Shaping a minibinder against a bacterial rhodanese-related sulfurtransferase

The target is a bacterial protein annotated as a rhodanese-related sulfurtransferase, and the chain used here may be one domain of it.

Target sequence: MSNLLTSLQNWYKSKCDGVWEHSYGIEIDTLDNPGWRVSLSGENNKKNINIFLERSDKNWVSIKADSNEFVAYGGIDNLDEMLHHALIWIKNEKIVLDD

The site lies mostly on beta strands. These present the target's aromatic Phe52, Trp60 and Tyr73, its small Ser62, and charged residues including Arg37, Glu54 and Lys64. Nearby loops add Asn33 and several aspartates.

Starting binder: SKKREGRLIPIFATLLWLIRRLREAGQNEIAEEVREIALLAMDLVIGKAGSIKATLEEIRDRAKEVLENNGNLPEDVREKLKELIEAVEKEIAQ

Predicted structure:
């Protein structure tokens, strides 16, 4: 089992408060051409990500994330890489504004 | 947006196949043109395009230009470009 799955579980657990999980969460789906989609929603103040790497028909990623939402698409071989980027996004915040 | 996403993912996948196939054929300049089209298609998939129709039309027009301006493309590339254009035109006609 990958440490990635435990880390995603811990993130989801940390976000759940009885309200947030009715609107936000994690989606991992298969694509019919083939590949994966990974989305995480319900964050704030995260760094933008814009990655597009096309290595082969089975090995590619397209990742776009903003301060609130992470969305990744990838080839059949790329699920682990996509989840790794999601965990980086969870941990990387924009410049903190003064309170 | 999941409904549109499901229709647009095959378009994007065809663009990725084209990029790879063109690079294998030594057609790197054309592959870069198609890569620019793939970036437009991904903006549609993720819902970040400023205008859905205008972006679809740009994808169609650029794909047509690739097909029309490059008479020596491998036959499988030409067929895939035609399939791509048809799929995009169907989306525009929604």
């Amino acid at each position: 089992m990958s440490n990635l799955l435990t880390s995603l579980q811990n993130w989801y657990k940390s976000k759940c408060d009885g309200v947030w999980e009715h609107s936000y969460g994690i989606e991992i789906d298969t694509l019919d051409n083939p590949g994966w989609r990974v989305s995480l929603s319900g964050e704030n103040n995260k760094k933008n990500i814009n990655i597009f790497l096309e290595r082969s028909d089975k090995n590619w990623v397209s990742i776009k994330a903003d301060s609130n939402e992470f969305v990744a698409y990838g080839g059949i071989d790329n699920l682990d890489e996509m989840l790794h980027h999601a965990l980086i996004w969870i941990k990387n915040e924009k410049i903190v504004l003064d309170d | 947006s999941k409904k549109r996403e499901g229709r647009l993912i095959p378009i994007f996948a065809t663009l990725l196949w084209l990029i790879r196939r063109l690079r294998e054929a030594g057609q790197n300049e054309i592959a870069e043109e198609v890569r620019e089209i793939a970036l437009l298609a991904m903006d549609l998939v993720i819902g970040k395009a400023g205008s859905i129709k205008a972006t679809l039309e740009e994808i169609r027009d650029r794909a047509k230009e690739v097909l029309e301006n490059n008479g020596n493309l491998p036959e499988d590339v030409r067929e895939k470009l035609k399939e791509l254009i048809e799929a995009v035109e169907k989306e525009i006609a929604q």

This 94-residue minibinder meets the site mainly through its first two helices. Every structure and binding effect described here is a computed, presumably reasonable guess, not a measurement. Each trial makes one change to the binder in the best design so far, called the incumbent, and is judged against that design.

1. Q: What happens when Ala13, in the binder's first helix, changes to Met?

A: Predicted binding is much stronger, and this becomes the incumbent. Alanine only grazes the target's Asn33, whereas the longer methionine reaches its Trp60 and Asp57, probably filling unused space. Neighbouring contacts shift too: the binder's Arg20 gains a salt bridge with target Glu54, while its Phe12 and Leu16 lose touch with Trp60.

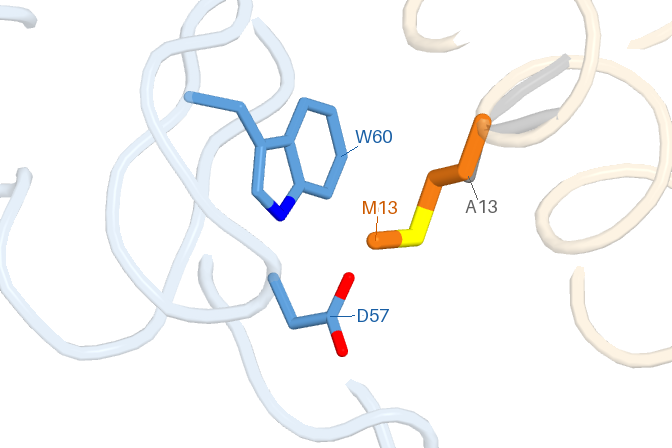
Ala13 to Met near target Asp57 and Trp60, with the old binder laid onto the new pose, the old side chain gray, the new one orange and target residues blue. Only one of the repeated predictions is pictured each time, with dashes for its possible hydrogen bonds; the text follows the consensus of the predictions, so the two can differ.

2. Q: How does the binder fare with Ile9 to Val, one turn earlier in that helix?

A: The change is predicted to diminish binding greatly, so Ile9 stays. Isoleucine nestles among the target's Leu31, Asn33, Trp60 and Tyr73. With valine, the binder cannot be placed reliably on the target. There are thus no new contacts to compare, but isoleucine's one extra carbon may be needed to span this patch.

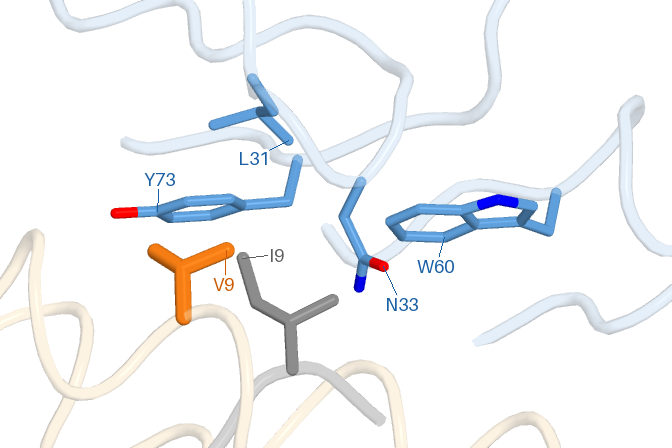
Ile9 to Val, with target Leu31, Asn33, Trp60 and Tyr73.

3. Q: What does Met42 to Asn do in the second helix?

A: It is expected to reduce affinity sharply and is dropped. Methionine lies across the target's Phe52, Ser62, Lys64 and Tyr73, while the asparagine variant yields no trustworthy complex. A short, polar amide is probably a poor substitute for a nonpolar chain between two aromatic rings.

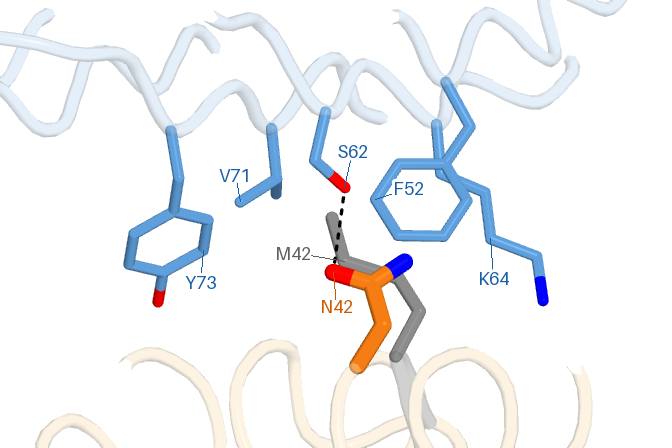
Met42 to Asn, with target Phe52, Ser62, Lys64, Val71 and Tyr73.

4. Q: And what about Met42 to Phe?

A: This design is predicted to bind more tightly and takes over as incumbent. The ring keeps contact with the target's Ser62 and Tyr73 and adds Ile63, though it gives up Phe52 and Lys64 in this structure. The binder's Phe12 and Leu16 also return to target Trp60. A flat, rigid hydrophobic group may seat both helices better on the strands.

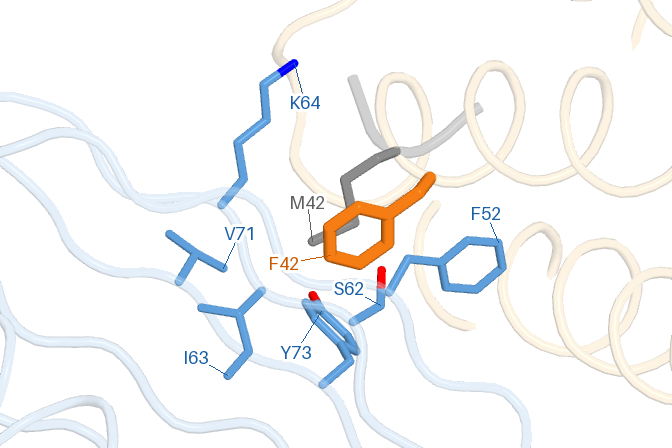
Met42 to Phe, with target Phe52, Ser62, Ile63, Lys64, Val71 and Tyr73.

5. Q: What follows from Val45 to Ile, a turn further along the second helix?

A: The change is predicted to boost binding and is carried forward. Both side chains rest against the target's Tyr73, and no contact changes elsewhere, so the contacts alone do not explain the gain. Isoleucine may simply cover the ring more fully.

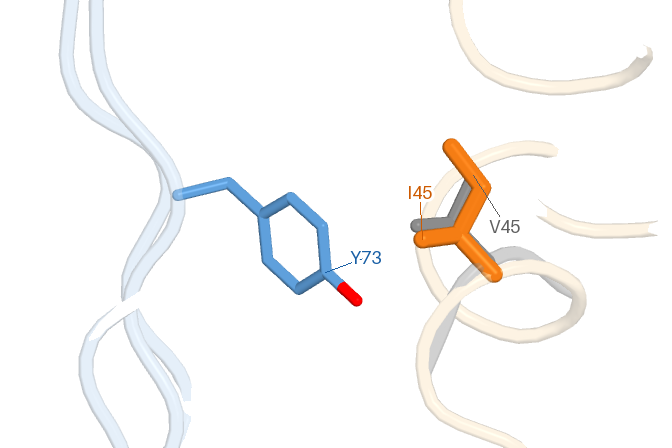
Val45 to Ile beside target Tyr73.

6. Q: What is the effect of reversing a charge in the first helix, with Glu5 to Lys?

A: Predicted binding is weaker, and Glu5 remains. Glutamate forms a salt bridge with the target's Arg37 and a hydrogen bond to its Tyr73. Lysine makes neither and hardly reaches the tyrosine. An acid appears to suit this positively charged edge of the site better than a base.

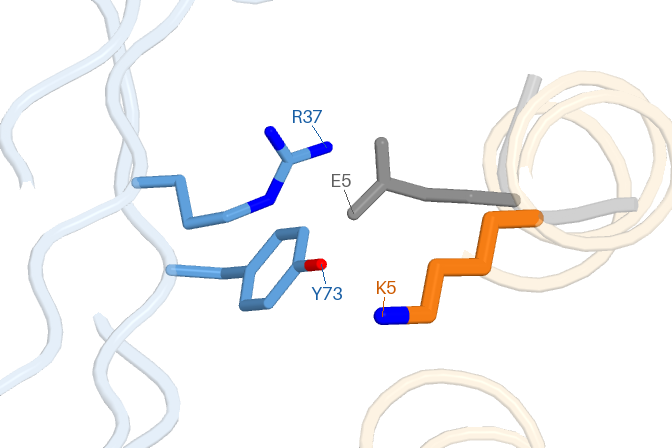
Glu5 to Lys, with target Arg37 and Tyr73.

7. Q: How does Ile46 to Glu, in the second helix, turn out?

A: It is predicted to be roughly neutral, and the incumbent stands. Isoleucine touches the target's Lys64, Val71 and Tyr73. Glutamate keeps the last two, pairs with target Arg37 and hydrogen-bonds to Tyr73. However, the binder's Glu5 loses those same polar bonds, and the new acid sits near target Glu69. Taking partners from another residue may add little overall.

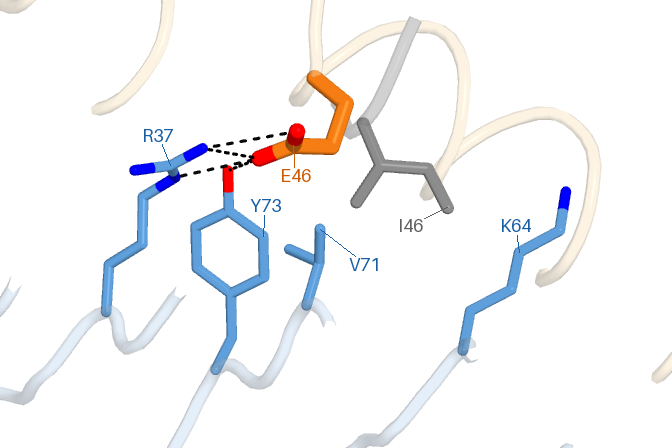
Ile46 to Glu, with target Arg37, Lys64, Val71 and Tyr73.

8. Q: What comes of Arg20 to Ala in the first helix?

A: The variant is predicted to bind more weakly and is set aside. In the incumbent, arginine lies along the target's Glu54 and Ser56 and forms a salt bridge with its Asp57. Alanine makes no lasting contact, which suggests that reach and positive charge are useful beside this acidic stretch.

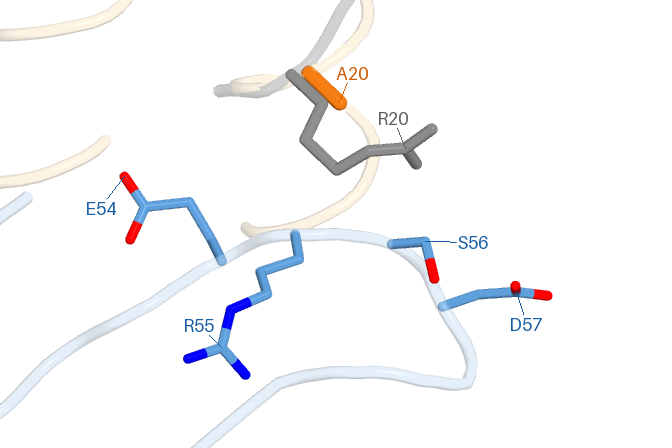
Arg20 to Ala, with target Glu54, Arg55, Ser56 and Asp57.

9. Q: Back in the second helix, what does Phe42 to Lys do?

A: It is predicted to be strongly deleterious, so Phe42 stays. Phenylalanine sits against the target's Ser62, Ile63 and Tyr73, but with lysine no dependable binding arrangement emerges. A likely cause is the cost of burying a positive charge, especially near the target's Lys64.

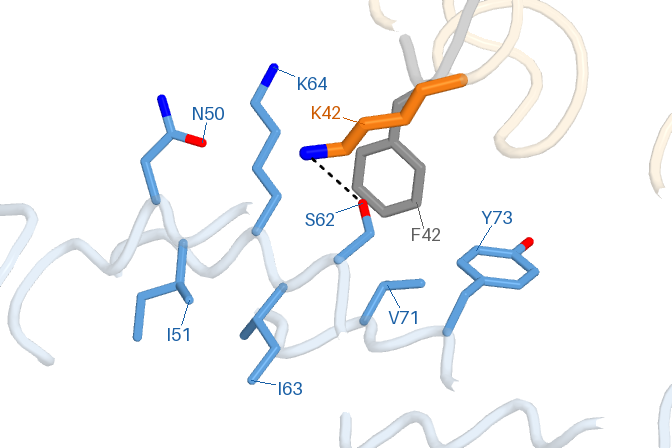
Phe42 to Lys, with target residues including Ser62, Ile63, Lys64 and Tyr73.

10. Q: What happens with Arg35 to Leu, earlier in the second helix?

A: Predicted binding is far weaker, and the change is discarded. Arginine leans on the target's Phe52, hydrogen-bonds to that residue's backbone and forms a salt bridge with target Glu54. Leucine keeps only the packing, and the binder's Ile19 also loses contact with Phe52 and Glu54. A purely nonpolar residue seems ill suited to this acidic neighbourhood.

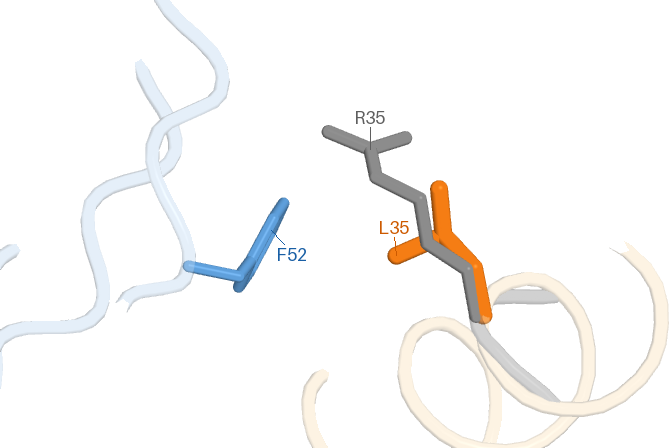
Arg35 to Leu beside target Phe52, with the old binder laid onto the new pose.

11. Q: How does the first helix respond to Leu16 to Tyr?

A: Expected affinity is about the same, so Leu16 is retained. Leucine touches the target's Phe52 and Trp60. Tyrosine keeps Trp60, trades Phe52 for Glu54 and hydrogen-bonds to target Ser62. Meanwhile the binder's Phe12, Ile19 and Arg35 come off Phe52 as its Phe42 moves onto it, so gains and losses plausibly cancel.

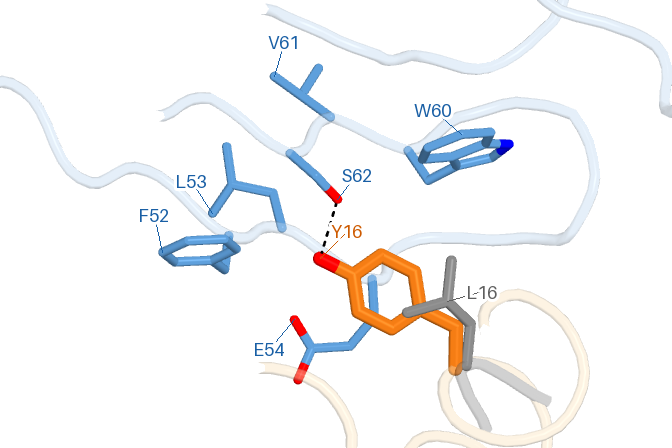
Leu16 to Tyr, with target residues including Phe52, Glu54, Trp60 and Ser62.

12. Q: What does adding a hydroxyl do, through Phe42 to Tyr in the second helix?

A: It is expected to reduce affinity greatly, and the incumbent holds. Tyrosine keeps the target's Ser62 and Tyr73, exchanges Ile63 for Phe52 and Lys64, and hydrogen-bonds to the backbone of target Ser62 and Val71. These contacts do not explain the loss. Burying the hydroxyl may cost more than its bonds repay, which would fit the results for asparagine and lysine here.

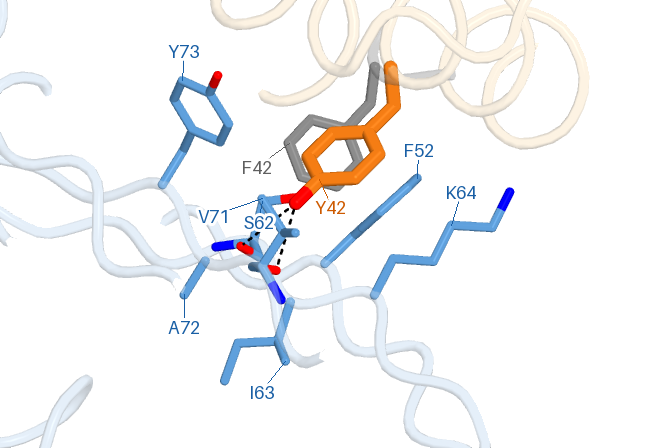
Phe42 to Tyr, with target residues including Phe52, Ser62, Lys64, Val71 and Tyr73.

13. Q: What about the next residue, with Asp43 to Gln?

A: This change is predicted to diminish binding and is not kept. Aspartate forms a salt bridge with the target's Lys64. Glutamine still touches that lysine but carries no charge, so the ion pair is probably what makes this position useful.

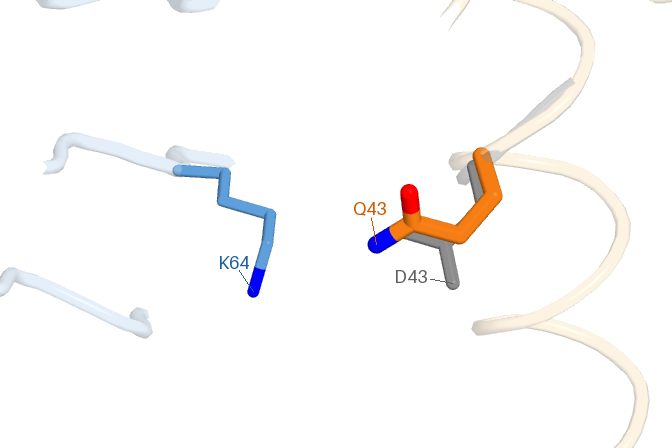
Asp43 to Gln beside target Lys64.

14. Q: How does Arg35 to Lys play out in the second helix?

A: Predicted binding is essentially unchanged, and Arg35 stays. Like leucine, lysine touches the target's Phe52 without arginine's backbone hydrogen bond or its salt bridge to Glu54. Losing those bonds therefore cannot by itself explain the leucine result. What may matter is a long, positively charged side chain near the target's acids.

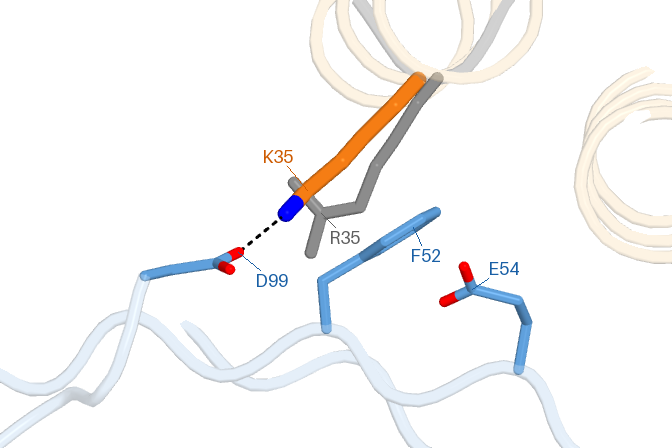
Arg35 to Lys, with target Phe52, Glu54 and Asp99.

15. Q: What results from Phe12 to Leu in the first helix?

A: The change is expected to enhance affinity, giving a new incumbent. Phenylalanine contacts the target's Phe52, Trp60 and Ser62, and leucine keeps all but Trp60. The binder's Ile9 now reaches that tryptophan, its Arg20 pairs with target Glu54, and its Arg35 hydrogen-bonds to the backbone of target Asn50, although its Ile19 loses contacts. The smaller side chain may let its neighbours settle more favorably.

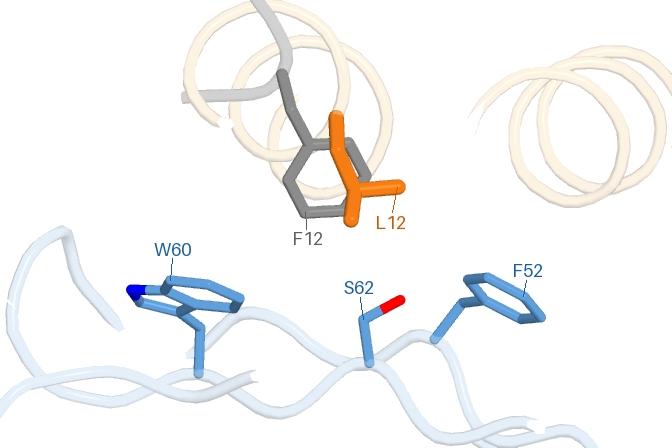
Phe12 to Leu, with target Phe52, Trp60 and Ser62.

16. Q: What does Gly6 to Gln do near the start of the first helix?

A: It is predicted to be about neutral, so Gly6 remains. Glycine's backbone hydrogen-bonds to the target's Asn33. Glutamine instead lies against target Leu31 and Asp32 and bonds to the backbone of the latter. The added contact may only offset the lost bond and the cost of holding a flexible side chain still.

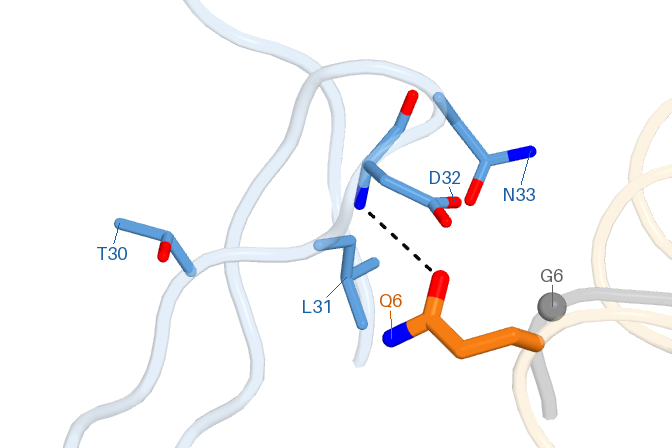
Gly6 to Gln, with target Thr30, Leu31, Asp32 and Asn33.

17. Q: How does the design fare with Leu39 to Lys in the second helix?

A: It is predicted to bind much more weakly, and Leu39 is kept. Leucine spans the target's Asn50, Phe52 and Lys64, whereas lysine touches only Phe52. The binder's Leu12 also loses target Phe52 and Ser62. A positive charge near Lys64 may disturb the packing of both helices.

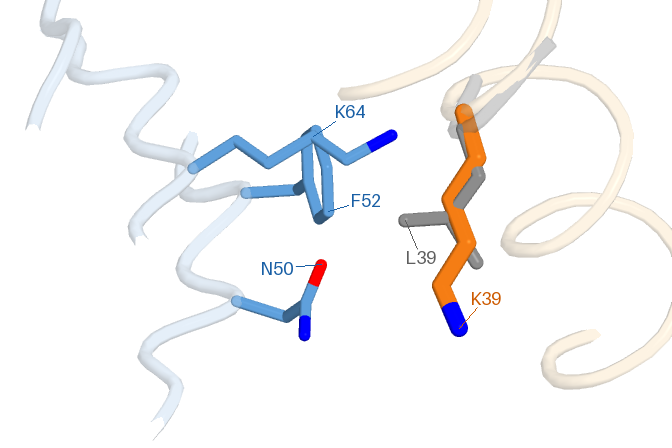
Leu39 to Lys, with target Asn50, Phe52 and Lys64.

The best design overall is the incumbent from trial 15, which combines Ala13 to Met, Met42 to Phe, Val45 to Ile and Phe12 to Leu. Its interface is modelled with confidence, and its predicted binding is far stronger than that of the starting binder.

Final binder: SKKREGRLIPILMTLLWLIRRLREAGQNEIAEEVREIALLAFDLIIGKAGSIKATLEEIRDRAKEVLENNGNLPEDVREKLKELIEAVEKEIAQ

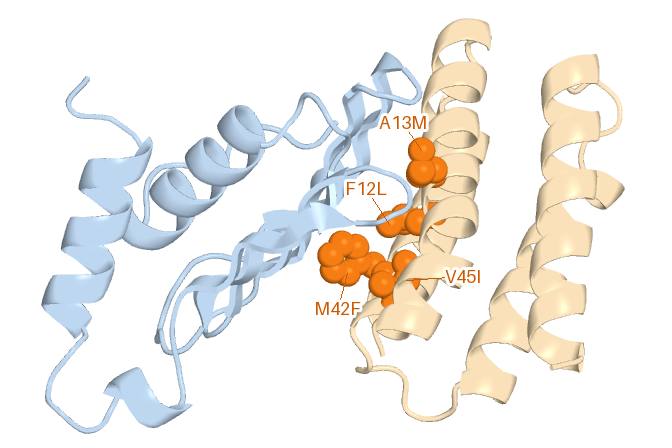
The whole final complex, with the target pale blue, the binder pale orange and the side chains that differ from the start as orange spheres.

For this target, the predictions favor a closely fitted hydrophobic face over its Phe52, Trp60 and Tyr73. On the binder's first helix, that means Ile9, Leu12, Met13 and Leu16, with tyrosine tolerated at 16. On the second, it means Leu39, Phe42 and Ile45. Size has to be judged position by position: larger residues are favored over alanine at 13 and valine at 9 and 45, but leucine is preferred to phenylalanine at 12.

Around that face, the predictions favor complementary charges: acids at binder positions 5 and 43 for the target's Arg37 and Lys64, and long basic residues at 20 and 35 near its Glu54 and loop aspartates. They disfavor removing or reversing those charges, placing lysine at 39, or putting a polar group at 42, even a single hydroxyl. New hydrogen bonds at 6, 16, 42 and 46 bring no predicted gain, so an added bond should be weighed against what it displaces and what it buries.